Target, a DUF3887 domain-containing protein from Pseudodesulfovibrio: MRIRYYLATGLLVLLLASPSPSAAFEASGWKQQGPEFHAEQFFDLMVEGRVEDAFKTLMGKERTDTVIELKQELERECEKSGNPLGYEQIFKQRVGKSLIRLRYLLLFPKMPKTFDIYYYNPDGQGWNLRTFTYGRDIKSAFNQ

Starting nanobody (VHH): EVQLVESGGGLVQAGGSLRLSCVASGITISRAYLAWYRQPPGNERDWVATIYRSGIQYADSVKGRFTVSRDNAKNTLYLQMNSLEPEDTATYYCWDIINQIWGQGTLVTVSS

The site was largely helical. It ran from the target's Ala24 to Gln33, across Phe37, Gln41 and Leu45, and on to Gly60, taking in the charged Asp44, Glu48, Arg50, Asp53 and Lys56. The binder met it with all three CDR loops and part of its framework. Residues are numbered sequentially along each chain, not by an antibody scheme.

All structures and binding effects here were computed, not observed. Each step mutated the best design so far, the incumbent, and was compared with it.

## Step 1: W95D

When W95D was modeled, the complex was destabilized. Trp95, in the binder's CDR3, had packed against the target's Ser28, whereas aspartate only grazed Gly29. A new contact between the binder's Arg45 and the target's Ala27 did not compensate. A short, charged side chain probably covered this patch less well than a broad ring. The starting design remained the incumbent.

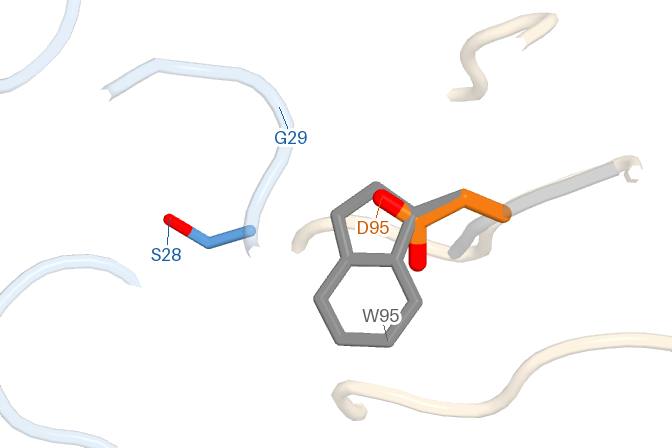
W95D near the target's Ser28 and Gly29, with the old binder laid onto the new pose, the old side chain gray, the new one orange and target residues blue. Here and below, any dashes link polar atoms that lie close in one sampled model; a bond that most other predictions lack is treated as absent in the text.

## Step 2: I97L+I98Y

I97L+I98Y was predicted to make the nanobody bind much worse, and was discarded. In CDR3, Ile97 had touched the target's Gln41, while Ile98 lay against Leu45, Asp53, Lys56 and Thr57. The variant could not be placed reliably. Tyrosine may have been too bulky at 98, but the two mutations were not separated.

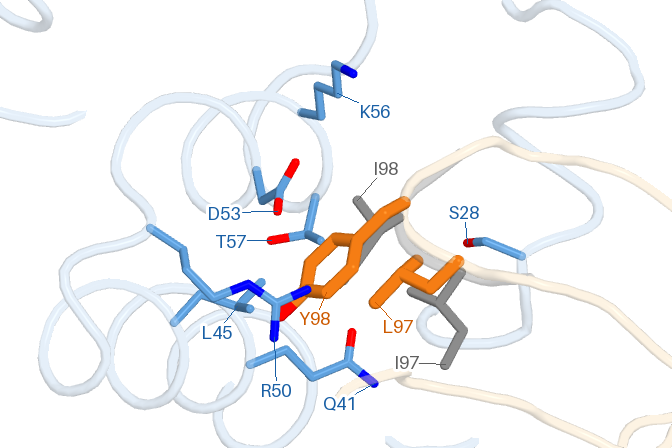
I97L+I98Y laid onto the earlier pose, near the target's Gln41, Leu45, Asp53 and Lys56.

## Step 3: Y33K+I97N

Y33K+I97N greatly weakened predicted binding and was set aside. Tyr33, in the binder's CDR1, had rested on the target's Gln41, Asp44 and Leu45 and hydrogen-bonded to Glu48. Lysine might seem suited to those acidic neighbors, yet no dependable pose emerged. Loss of the ring, or of Ile97's nonpolar contact with Gln41, could have been responsible.

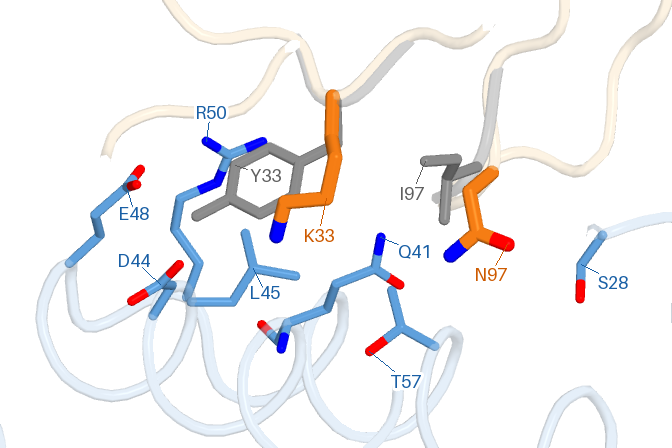
Y33K+I97N laid onto the earlier pose, beside the target's Gln41, Asp44, Leu45 and Glu48.

## Step 4: R31L+Y33K

The R31L+Y33K variant was expected to bind far less tightly than the incumbent, which stayed. The binder's Arg31, in CDR1, had packed on the target's Arg50 and formed a backbone hydrogen bond with it, despite their like charges. Leucine removed that charge, but the complex had no convincing pose. Y33K, shared with step 3, was the natural suspect, though it was never tested alone.

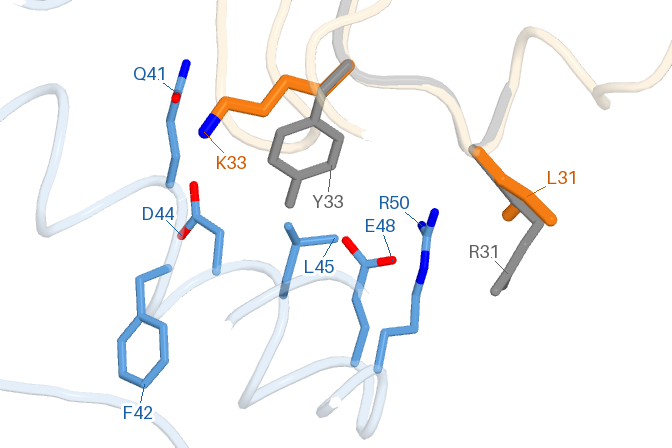
R31L+Y33K laid onto the earlier pose, near the target's Asp44, Glu48 and Arg50.

## Step 5: Y33I

Y33I destabilized the modeled complex and was not kept. Isoleucine still touched the target's Gln41 and Leu45, but lost the packing on Asp44 and the hydrogen bond to Glu48. Farther away, the binder's Trp95 and Trp102 lost contact with the target's Ser28 and Ala27, respectively. Nonpolar bulk alone apparently could not replace tyrosine's reach and hydroxyl.

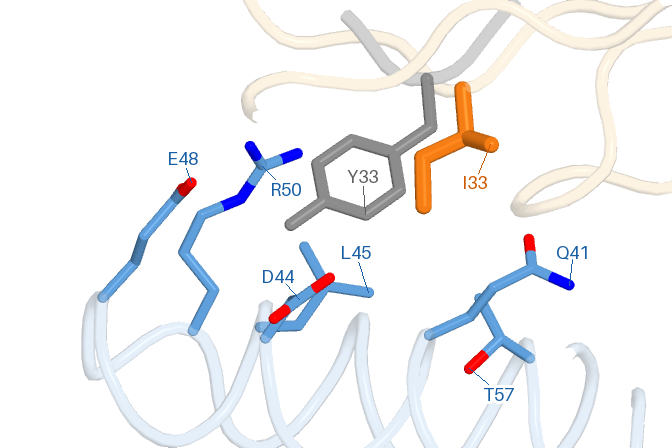
Y33I beside the target's Gln41, Asp44, Leu45 and Glu48.

## Step 6: I97M+Q100Y

I97M+Q100Y was predicted to make the nanobody bind far better, and the variant became the incumbent. Gln100, in CDR3, had only brushed the target. Tyr100 packed against its Ala24, Ser28, Trp30, Thr57 and Gly60, and hydrogen-bonded to Trp30 and the Thr57 backbone. Met97 also settled on Trp30, where Ile97 had touched Gln41.

These gains came despite losses elsewhere, including the salt bridge from the binder's Arg53 to the target's Glu48. Filling the space around Trp30 with a ring and a flexible nonpolar chain plausibly explained the result, although neither mutation could be credited alone.

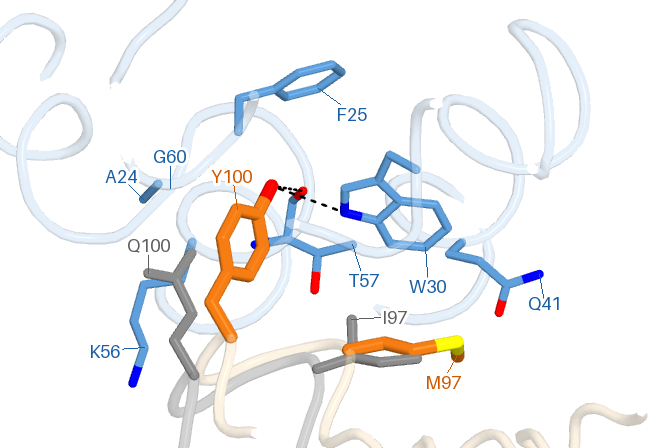
I97M+Q100Y among the target's Ala24, Trp30, Gln41, Thr57 and Gly60.

## Step 7: T50N

T50N left predicted binding about as it was. In the incumbent, Thr50 of CDR2 packed on the target's Phe37; asparagine instead hydrogen-bonded to Gln33. The exchange of packing for a polar contact seemed roughly even, and threonine stayed.

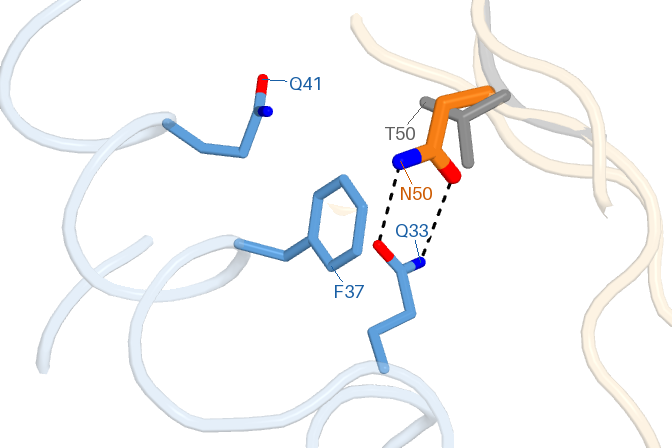
T50N near the target's Gln33 and Phe37.

## Step 8: Y33W+I98W

The Y33W+I98W variant was expected to bind far less tightly than the incumbent and was dropped. The binder's Tyr33 had spanned the target's Gln41, Asp44, Leu45 and Glu48, and Ile98 had fitted against Leu45, Asp53 and Lys56. With tryptophan at both positions, no credible pose was found. Either large ring might have crowded the surface around Leu45.

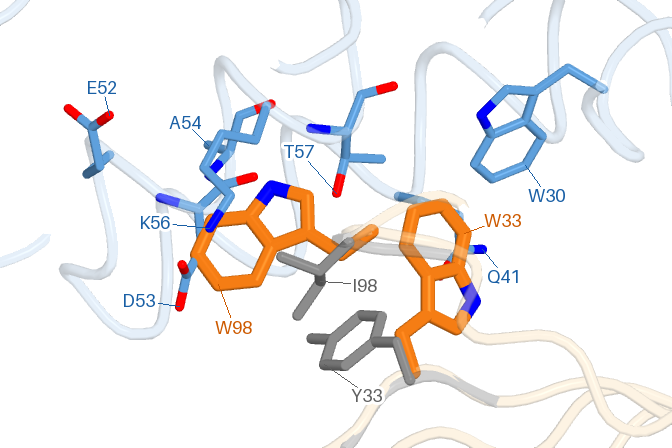
Y33W+I98W laid onto the earlier pose, near the target's Gln41, Asp53 and Lys56.

## Step 9: I98H+Y100R

When I98H+Y100R was modeled, the complex was severely destabilized, so the incumbent stood. The variant's placement was too uncertain to assign contacts. Histidine put a polar ring where the binder's Ile98 had met the target's Leu45, and arginine put a charge where Tyr100 had nestled against Trp30. Either could have disrupted CDR3 packing.

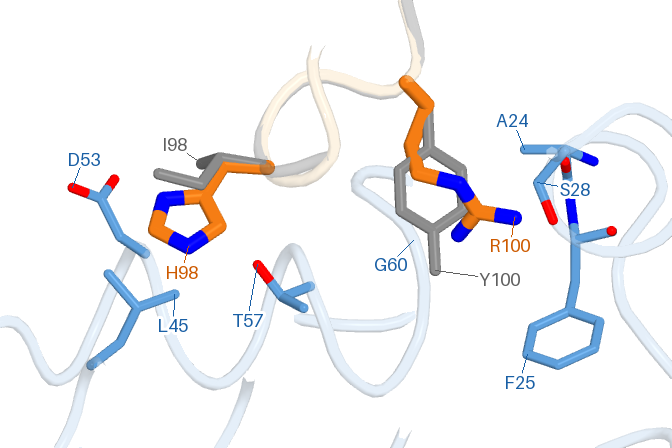
I98H+Y100R laid onto the earlier pose, near the target's Ser28, Leu45, Asp53 and Thr57.

## Step 10: Y33F+Y52F

Y33F+Y52F was predicted to make binding much worse and was rejected. Each mutation removed only a hydroxyl, yet no trustworthy pose remained. The binder's Tyr33 had hydrogen-bonded to the target's Glu48, whereas Tyr52, in CDR2, merely skimmed Gln41 and Asp44. The Tyr33 hydroxyl was therefore the likelier loss to matter, though this pair could not prove it.

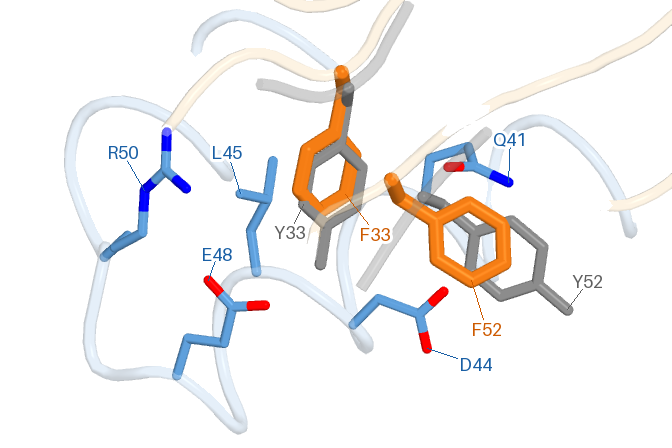
Y33F+Y52F near the target's Gln41, Asp44 and Glu48.

## Step 11: Y52S

Y52S strengthened predicted binding and was carried forward. Where the tyrosine had made little contact, serine hydrogen-bonded to the target's Gln41. The binder's Arg53 gained packing on the target's Asp44, and Tyr100 on Met59, while Tyr33 lost its packing on Glu48. A small polar side chain probably let CDR2 sit more closely against the helix.

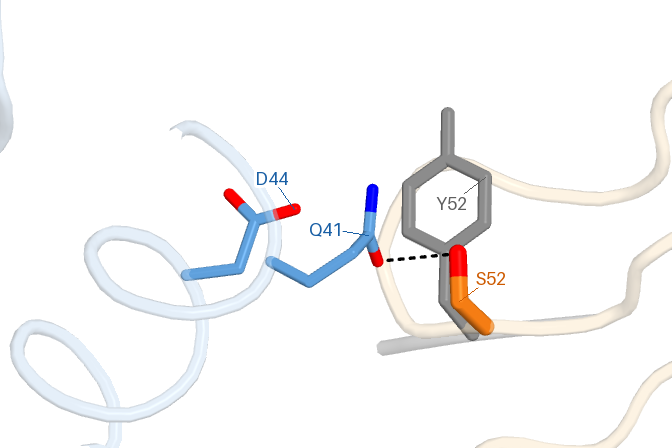
Y52S beside the target's Gln41 and Asp44.

## Step 12: T50N

Taken alone on the new incumbent, T50N was expected to give about the same affinity, and was not adopted. Here both threonine and asparagine hydrogen-bonded to the target's Gln33 and packed on Phe37. The two small polar side chains appeared to do the same job.

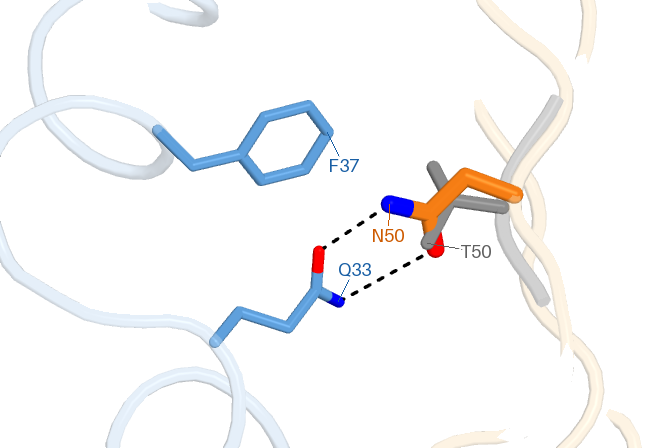
T50N beside the target's Gln33 and Phe37.

## Step 13: T50N+Q57E

T50N+Q57E stabilized the modeled complex, and both mutations entered the incumbent. The binder's Asn50 preserved threonine's contacts. Glu57, in CDR2, packed on the target's Phe37, which glutamine had scarcely reached. Met97 also gained contact with Phe37, and Tyr100 added a hydrogen bond to the target's Gly60 backbone.

Because T50N alone had been neutral, the gain pointed to Q57E, by itself or together with Asn50. The contacts did not explain why a negative charge should help.

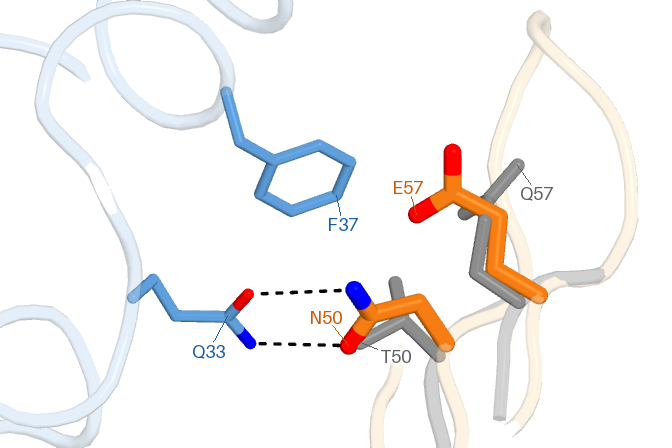
T50N+Q57E near the target's Gln33 and Phe37.

## Step 14: N50Q+N99W

N50Q+N99W was predicted to make the nanobody bind far worse, and the incumbent was retained. The binder's longer Gln50 still touched the target's Phe37 but lost the hydrogen bond to Gln33. In CDR3, Trp99 packed on the target's Lys56, to which asparagine had hydrogen-bonded. The binder's Ser52 also lost its bond to Gln41, and Trp95 and Met97 left Trp30. New packing elsewhere seemingly could not repay these losses.

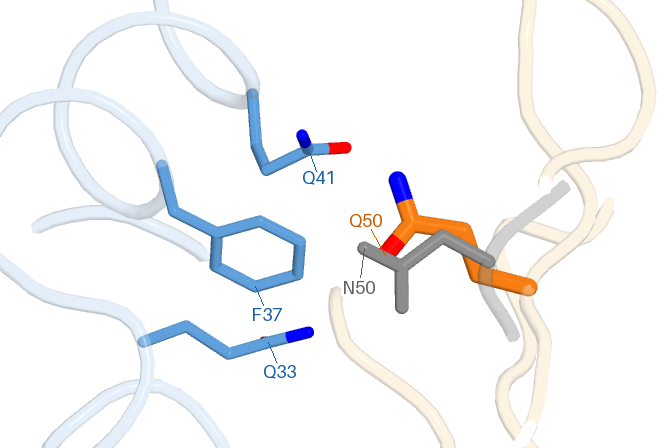
N50Q near the target's Gln33, Phe37 and Gln41.

## Step 15: R31E+S54T

R31E+S54T weakened computed binding and was not kept. Opposite the target's Arg50, glutamate looked like the better charge, but the binder's Glu31 formed no salt bridge. It kept the backbone hydrogen bond and lost arginine's packing. Thr54, like the serine before it, hardly touched the target. Nearby in CDR2, Asn50, Ser52 and Arg53 lost contacts with the target's Phe37, Gln41 and Asp44, respectively. Either mutation might have shifted the fit.

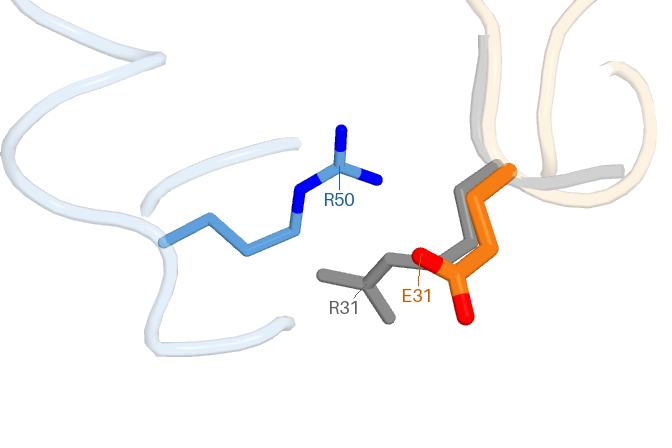
R31E beside the target's Arg50.

## Step 16: I98S

The I98S variant was expected to bind far less tightly than the incumbent and was discarded. The binder's Ile98 had packed on the target's Leu45, Asp53 and Lys56, and with serine no reliable pose was obtained. This single mutation suggested that the position needed nonpolar bulk, even with charged neighbors.

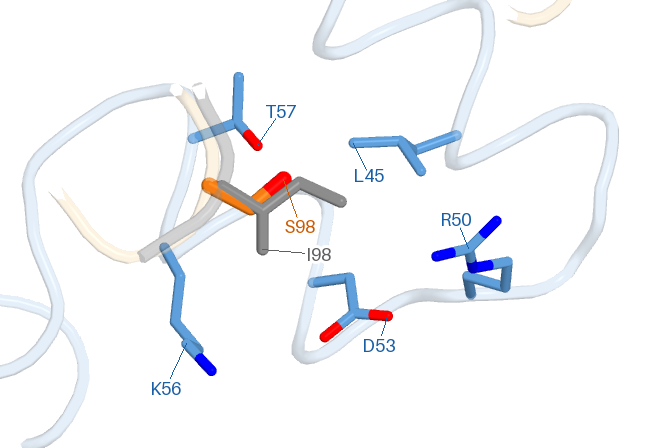
I98S laid onto the earlier pose, near the target's Leu45, Asp53 and Lys56.

## Step 17: Y100I

When Y100I was modeled, the complex was strongly destabilized, so tyrosine stayed. Isoleucine only grazed the target's Ala24, Ser28 and Trp30, and lost the hydrogen bonds to Trp30 and the backbones of Thr57 and Gly60. New backbone hydrogen bonds from the binder's Arg45 and Trp47 to the target's Gln32 did not compensate. The position apparently required tyrosine's length and hydrogen bonding.

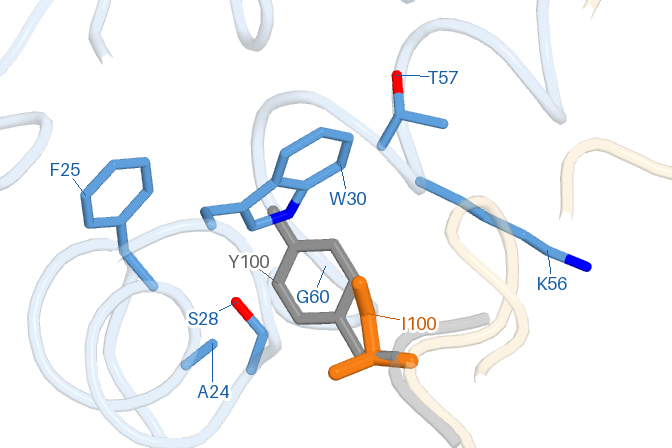
Y100I among the target's Ala24, Ser28, Trp30, Thr57 and Gly60.

## The resulting design

The best design, from step 13, carried T50N+Y52S+Q57E+I97M+Q100Y: EVQLVESGGGLVQAGGSLRLSCVASGITISRAYLAWYRQPPGNERDWVANISRSGIEYADSVKGRFTVSRDNAKNTLYLQMNSLEPEDTATYYCWDMINYIWGQGTLVTVSS

Its interface was modeled with confidence, and it was predicted to bind far better than the starting nanobody.

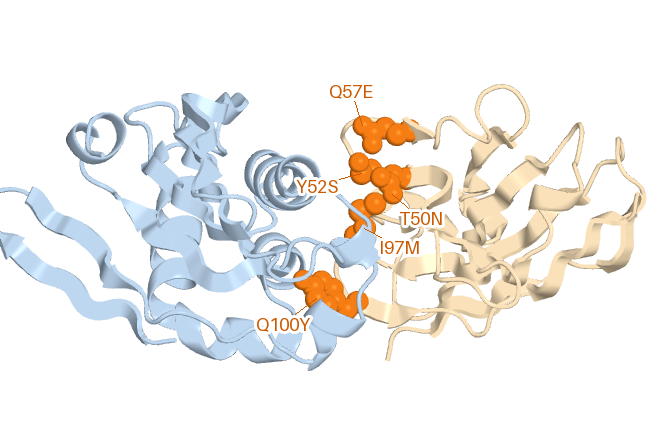
The whole final complex, with the target pale blue, the binder pale orange and side chains that differ from the start as orange spheres.

## What the predictions favored

The predictions favored a binder whose CDR3 enclosed the target's Trp30 with a broad ring at 95, methionine at 97 and a tyrosine at 100 that also bonded to the target's backbone. Around the target's Leu45, they favored isoleucine at binder position 98 and a tyrosine at 33 reaching Glu48. In CDR2, small polar residues served well: serine at 52 for the target's Gln41, and asparagine or threonine at 50 for Gln33, with Glu57 against Phe37.

The clearest changes to avoid were aspartate at binder position 95, serine at 98, and isoleucine at 33 or 100. Rings at 98, other replacements for Tyr33, and the loss of Arg31 or Asn99 also fared poorly, though only in paired mutations. Variants with charges that seemed to complement the target were predicted to bind worse, so the models favored close packing and well-placed hydrogen bonds over simple charge matching.